A nanobody against a cupin domain from Bacillales

The target was a cupin type-2 domain-containing protein from Bacillales, possibly a single domain of a longer chain. The site in question spanned several strands and their adjoining loops, mixing charged, polar and hydrophobic side chains.

Target sequence: MKKQKLTDFVEYNKERFTKHVIFNEGDSTVFVLNFEPGQSLPAHKHPGANVYLLVLQGQGVFSINQEQIDVVKDDVVFCPGDEEMAFTNNGKTNASLYVMLAKDGKNA

Starting nanobody (VHH): QVQLQESGGGLVQAGGSLRLSCAVSGIDVDFDFMYWYRQAPGKQRELVAIIDFGDLTFYADSAKGRFTISRDNTKNTVYLQMDNLKPEDTAVYYCNAVRGGRDYWGQGTQVTVSS

Structures and outcomes were all computed rather than measured, each effect reflecting how a model judged the predicted interface. Numbering runs sequentially along each chain and follows no antibody scheme. Residues belong to the nanobody unless marked as the target's.

The first candidate, p.Phe53Met/p.Gly100Asp, altered the binding loops CDR2 and CDR3 and gave a predicted gain, becoming the running best. The model had been unable to place the starting nanobody reliably. Now Met53 lay against target Phe17, Lys19, Phe31 and Leu41, while Asp100 grazed target Pro42 and Ala43. Flexible methionine may have fitted this largely hydrophobic patch better than a rigid ring, although neither replacement was tested alone.

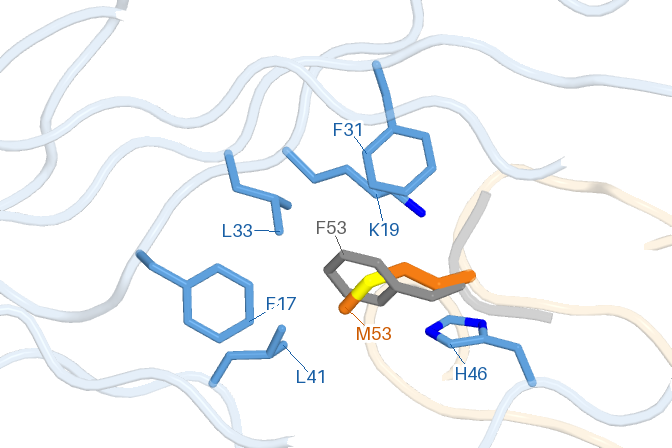
The p.Phe53Met replacement near target Phe17, Lys19, Phe31 and Leu41, with the old side chain gray, the new one orange and target residues blue. Here and below, any dashes link polar atoms that lie close in one sampled model; the text goes by what most predictions agree on, which may be fewer bonds.

Next, p.Asp30Tyr/p.Asp55Tyr, in CDR1 and CDR2, produced a large predicted loss and was discarded. Asp30 had formed a salt bridge and a backbone hydrogen bond with target Lys19, and the Asp55 backbone had bonded to target Asn24. With the tyrosines, no dependable binding mode emerged, perhaps because bulky neutral rings had displaced negative charge near the lysine.

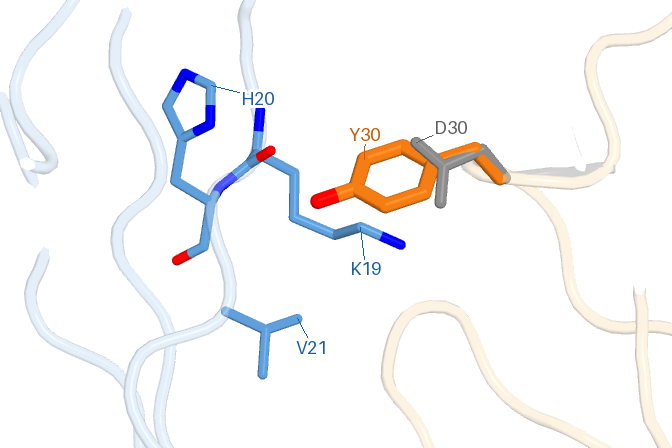
The p.Asp30Tyr replacement, overlaid on the earlier pose, with target Lys19, His20 and Val21.

The candidate p.Leu56Asp/p.Phe58Pro/p.Asp100Val was predicted to be strongly deleterious and was dropped. In CDR2, Leu56 had rested against target Asp27, Ser28, Leu101 and Lys103, and Phe58 against target Pro47, Gly48 and Lys103; Asp100 had made only marginal contact. The variant's position was uncertain. Lost hydrophobic packing or a backbone constrained by proline could have been responsible.

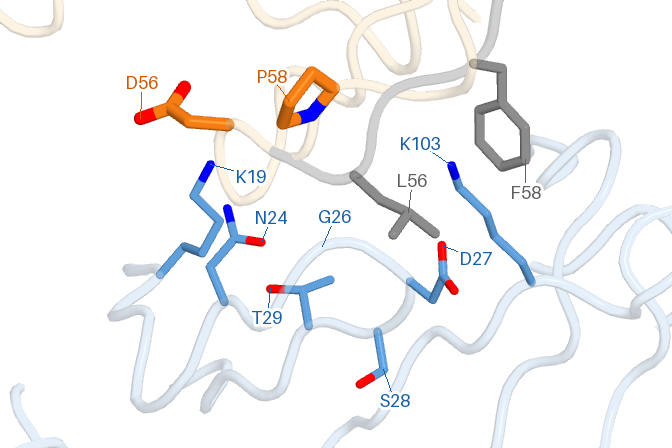
The p.Leu56Asp/p.Phe58Pro replacements, overlaid on the earlier pose, with target Asp27, Ser28 and Lys103.

With p.Phe33Asn alone, in CDR1, the nanobody was far more likely to bind, by the model, and this became the running best. The phenyl ring had leaned on target His44 and His46, whereas asparagine hydrogen-bonded to the backbone of target Lys45. Met53 exchanged its packing against target Lys19 and Phe31 for those histidines, and Asp52 lost contact with target Leu101. A small amide apparently suited this accessible stretch of backbone better than a ring with no hydrogen-bonding group.

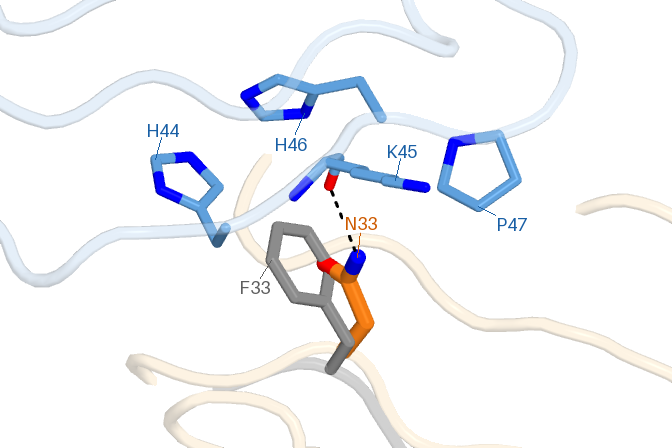
The p.Phe33Asn replacement beside target His44, Lys45, His46 and Pro47.

The pair p.Asp28Val/p.Asn33Gly, both in CDR1, brought a large predicted loss and was rejected. It removed the side chains behind the Asp28 salt bridge to target Arg16 and the new bond to target Lys45. Either loss might explain why the model could no longer settle on an orientation.

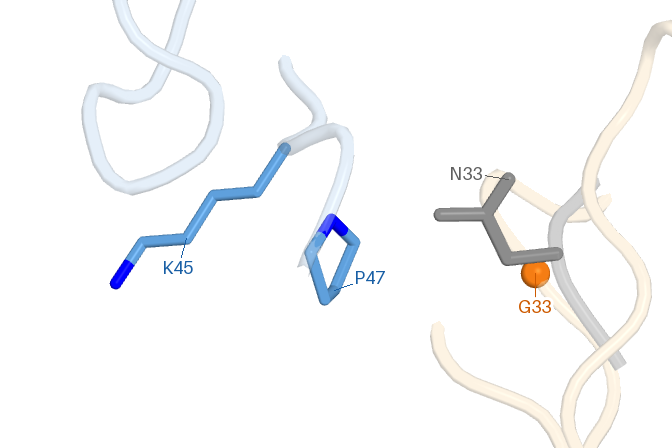
The p.Asn33Gly replacement, overlaid on the earlier pose, with target Lys45 and Pro47.

At the end of CDR1, p.Tyr35Pro was predicted to be deleterious, so tyrosine stayed. Tyr35 had only brushed target Pro47, and proline made no persistent contact. So small a difference hardly explained the result; proline, which lacks a backbone amide hydrogen, may have disturbed the nanobody's own structure.

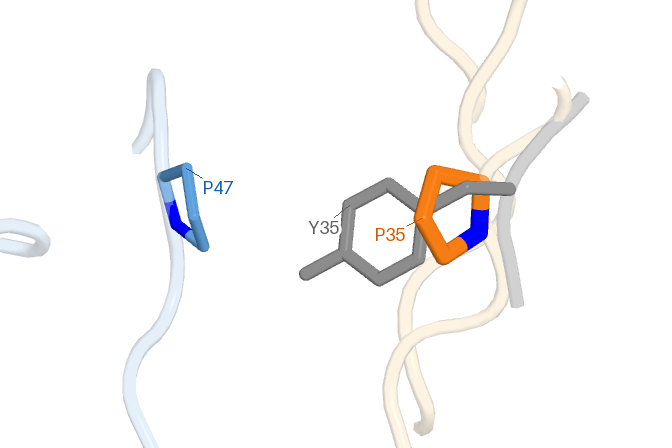
The p.Tyr35Pro replacement near target Pro47.

Within CDR2, p.Asp52His/p.Met53Leu/p.Phe58Asp was predicted to be beneficial and was carried forward. His52 kept the aspartate's hydrogen bond and packing with target His46, added packing against target Pro47 and Leu101, and bonded to that proline's backbone. Leu53 lay against target Lys19 and Phe31, where Met53 had touched target Leu41, His44 and His46 and made a backbone bond to the lysine. Asp58 gave up the ring's contacts with target Gly48 and Ala108 but added a salt bridge to target Lys103. Elsewhere, Asp55 paired with target Lys19 and nanobody Phe31 reached target Thr18. Better charge matching and the broader contact of histidine probably helped, in unknown proportions.

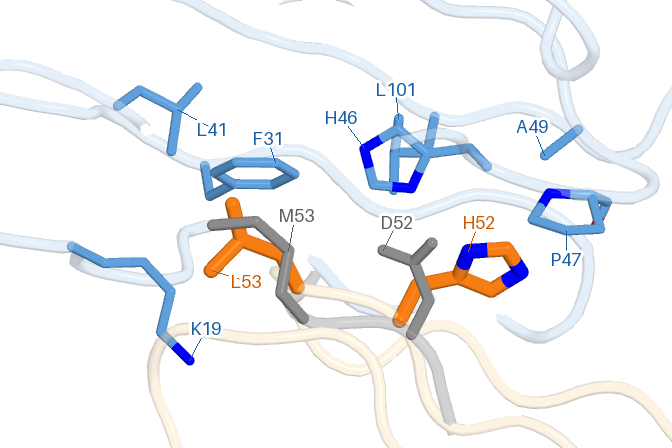
The p.Asp52His/p.Met53Leu replacements among target Lys19, Phe31, His46, Pro47 and Leu101.

In CDR3, p.Asp103His was predicted to be neutral and was not adopted. Neither side chain engaged the target consistently. Leu53 gained contact with target Leu41, and the Gly101 backbone bonded to target Glu84, without evident benefit.

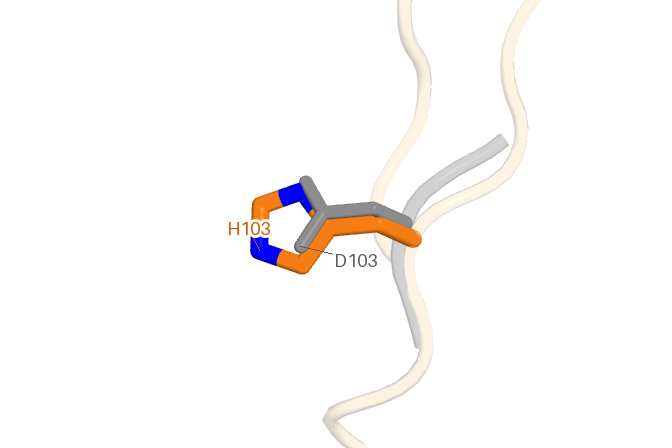
The p.Asp103His replacement, with no target residue close enough to draw.

The candidate p.Tyr35Trp/p.Gly54Val/p.Asp100Pro, spanning all three loops, was far less likely to bind, by the model, and was set aside. In the running best, Tyr35 had skimmed target Lys45 and Pro47, the Gly54 backbone had bonded to target Thr29, and Asp100 had bonded through backbone and side chain to the backbone of target Ala43. No reliable complex remained. Valine may have crowded CDR2, while proline could not reproduce the aspartate's hydrogen bonding.

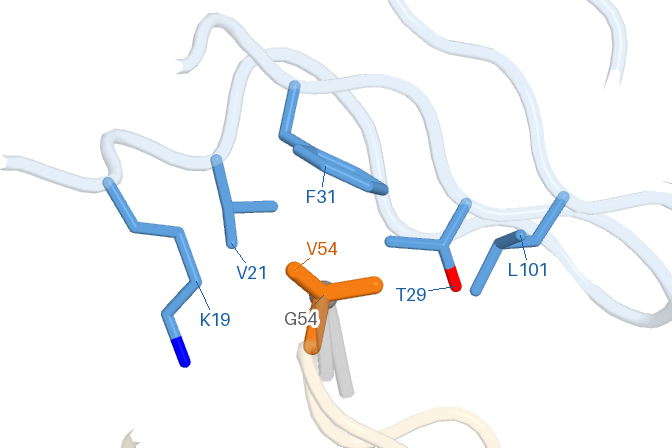
The p.Gly54Val replacement near target Val21, Thr29 and Phe31.

For p.Asp32Tyr/p.Val98Glu/p.Arg99Phe, in CDR1 and CDR3, the result was a predicted gain and a new running best. Asp32 and Val98 had lacked lasting contacts, and Arg99 had only grazed target Pro42 and Ala43. Now Tyr32 and Phe99 both pressed against target Pro42, while Glu98 just reached target His44. Tyr35 also settled onto target Pro47, and framework Leu47 and CDR2 Asp58 onto target Ala108. Aromatic faces associate well with proline rings, a plausible reason for the joint effect.

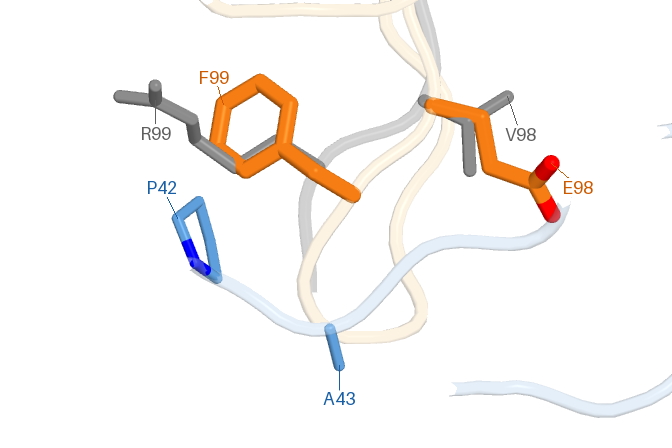
The p.Val98Glu/p.Arg99Phe replacements beside target Pro42 and Ala43.

Restoring starting residues through p.His52Asp/p.Asp58Phe/p.Asp100Gly gave a predicted loss, and the running best stood. Asp52 still bonded to target His46 but no longer engaged target Pro47. Phe58 offered packing without the salt bridge to target Lys103, and Gly100 retained only the main-chain bond to target Ala43. Leu53 also shifted from target Lys19 toward target His44 and His46. The lost polar interactions seemed to matter collectively.

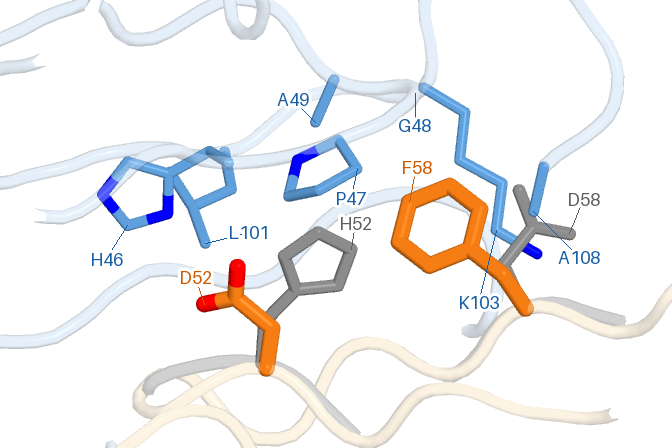
The p.His52Asp/p.Asp58Phe replacements with target His46, Pro47, Leu101 and Lys103.

The combination p.Phe31Leu/p.Gly54Asp/p.Asp55Gln was predicted to be strongly deleterious and went no further. Nanobody Phe31 had covered the target from Arg16 to Lys19, Gly54 had bonded to target Thr29, and Asp55 had paired with target Lys19. The model could not dock the variant with confidence. Reduced packing, crowding at position 54 and a lost salt bridge were all possible causes.

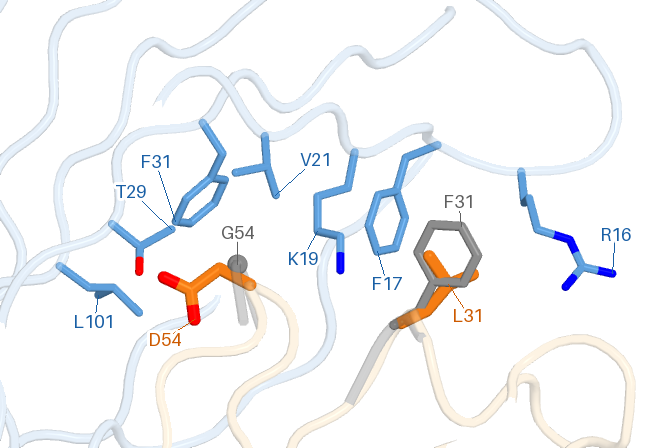
The p.Phe31Leu/p.Gly54Asp replacements near target Arg16, Phe17, Lys19 and Thr29.

With p.His52Asp/p.Leu53Phe, the nanobody was less likely to bind, by the model, and neither replacement was kept. Phe53 reached target Phe17 and Leu41 but left target Phe31, and Asp52 lacked the histidine's contacts with target Pro47 and Leu101. Although Asp55 and Phe99 gained packing, nanobody Phe31 lost target Thr18 and Lys19, and Tyr35 lost target Pro47. The new contacts apparently did not compensate.

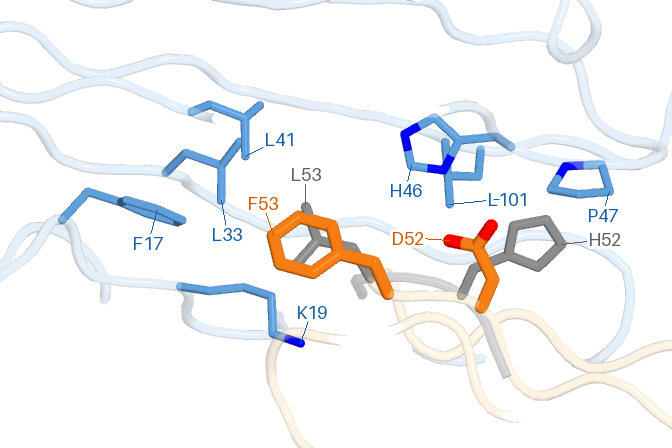
The p.His52Asp/p.Leu53Phe replacements among target Phe17, Leu33, Leu41, His46 and Pro47.

The candidate p.Asp28Trp/p.Tyr32Trp/p.Leu53Phe showed a large predicted loss and was discarded. Trp28 lay against target Arg16 in place of a salt bridge, and Trp32 failed to hold the tyrosine's contact with target Pro42. Phe53 again spread across the hydrophobic patch, and nanobody Phe31 and Tyr35 lost the same contacts as in the preceding candidate. That repetition suggested that a ring at position 53 displaced CDR1.

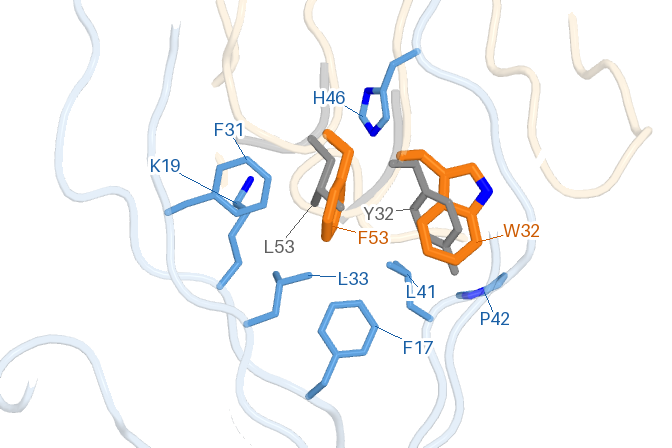
The p.Tyr32Trp/p.Leu53Phe replacements with target Phe17, Phe31, Leu41 and Pro42.

On its own, p.Tyr35Arg was predicted to be deleterious and was not retained. Arginine scarcely reached target Pro47, on which tyrosine had rested, and His52 lost its hydrogen bond to target His46. As proline had also fared worse here, the tyrosine ring may have supported the neighboring interface besides supplying contact.

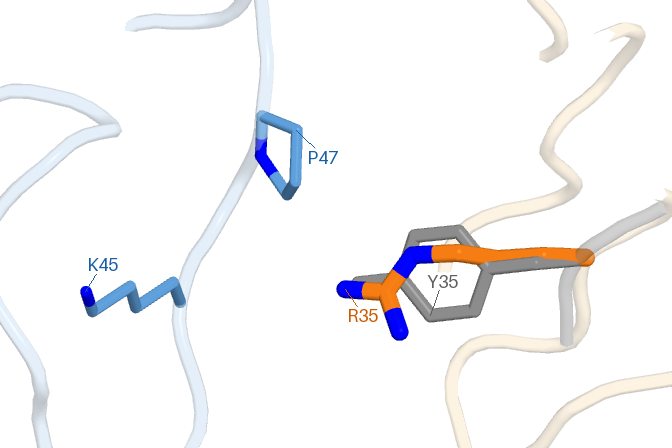
The p.Tyr35Arg replacement beside target Lys45 and Pro47.

Introducing p.Asn33Phe/p.Asp55Tyr/p.Glu98Arg caused a large predicted loss, leaving the running best unchanged. The side chains that had bonded to target Lys45 and paired with target Lys19 were gone, the charge near target His44 was reversed, and no convincing pose was found. The result agreed with the earlier preference for asparagine at position 33, though the other replacements could have contributed.

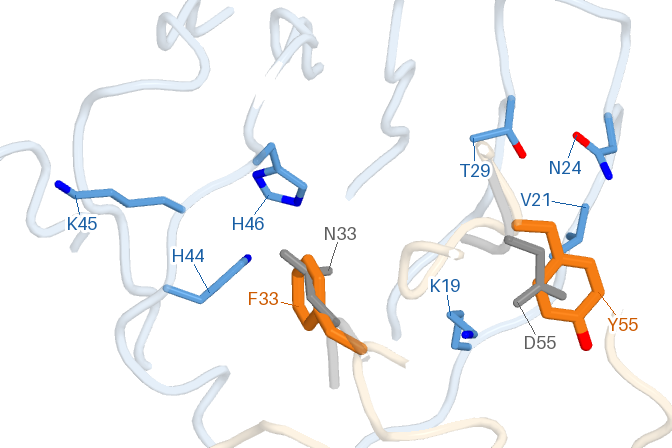
The p.Asn33Phe/p.Asp55Tyr replacements near target Lys19, Asn24, His44 and Lys45.

The candidate p.Asp28Asn/p.Asp30Gly/p.Glu98Pro was far less likely to bind, by the model, and was rejected. It removed the CDR1 charges that had paired with target Arg16 and Lys19 and put proline at a lightly contacting CDR3 position. Its placement became uncertain, consistent with a need for those salt bridges, although distortion of CDR3 could not be excluded.

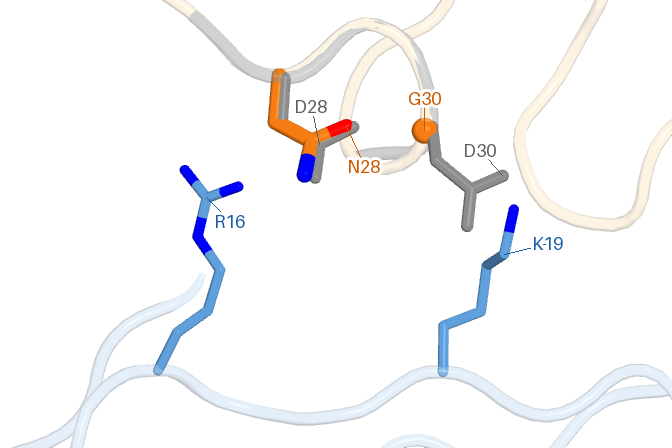
The p.Asp28Asn/p.Asp30Gly replacements, overlaid on the earlier pose, with target Arg16 and Lys19.

The pair p.Gly54Ala/p.Asp100Glu was predicted to be strongly deleterious and was dropped. Ala54 kept the backbone bond to target Thr29 and added packing against target Thr29 and Phe31, while Asp28 gained packing against target Arg16. However, Asp55 lost its salt bridge to target Lys19, and Glu100 only skimmed target Pro42 and Ala43, without the aspartate's hydrogen bonds. An extra carbon at either position may have been enough to misalign nearby polar groups.

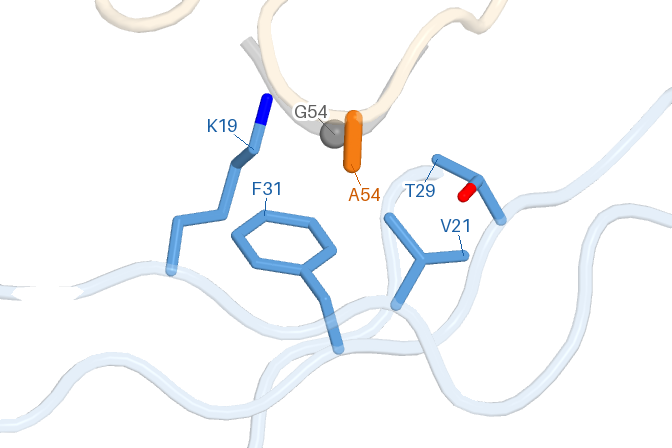
The p.Gly54Ala replacement among target Lys19, Val21, Thr29 and Phe31.

The best design overall was the tenth candidate, which differed from the start by p.Asp32Tyr/p.Phe33Asn/p.Asp52His/p.Phe53Leu/p.Phe58Asp/p.Val98Glu/p.Arg99Phe/p.Gly100Asp. It represented a large predicted gain over the starting nanobody, and its interface was modelled with confidence.

Final sequence: QVQLQESGGGLVQAGGSLRLSCAVSGIDVDFYNMYWYRQAPGKQRELVAIIHLGDLTDYADSAKGRFTISRDNTKNTVYLQMDNLKPEDTAVYYCNAEFDGRDYWGQGTQVTVSS

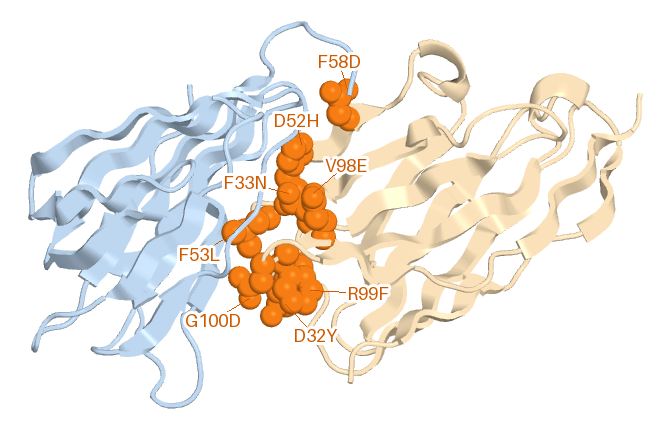
The whole final complex, with the target pale blue, the nanobody pale orange and side chains that differ from the start as orange spheres.

Taken together, the predictions favored aspartates facing the target's basic residues: Asp28 for target Arg16, Asp30 and Asp55 for target Lys19, and Asp58 for target Lys103. Framework Arg71 remained near target Lys19, a possible repulsion that went untested. They also favored compact hydrogen-bonding side chains along the target's loop backbone, with Asn33 at target Lys45, His52 at target Pro47 and Asp100 at target Ala43.

For packing, the preferred design placed Tyr32 and Phe99 on target Pro42, Tyr35 and Ile50 on target Pro47, and nanobody Phe31 along target Arg16 to Lys19. Aliphatic Leu53 sat by target Phe31 and Leu33, and Leu56 by target Leu101. Of these preferences, only Asn33 and Tyr35 were isolated by single replacements. With that reservation, the predictions argued against neutralizing the paired aspartates, putting phenylalanine at position 33 or 53, introducing proline into the binding loops, or enlarging Gly54 or Asp100, even where a larger residue added contacts.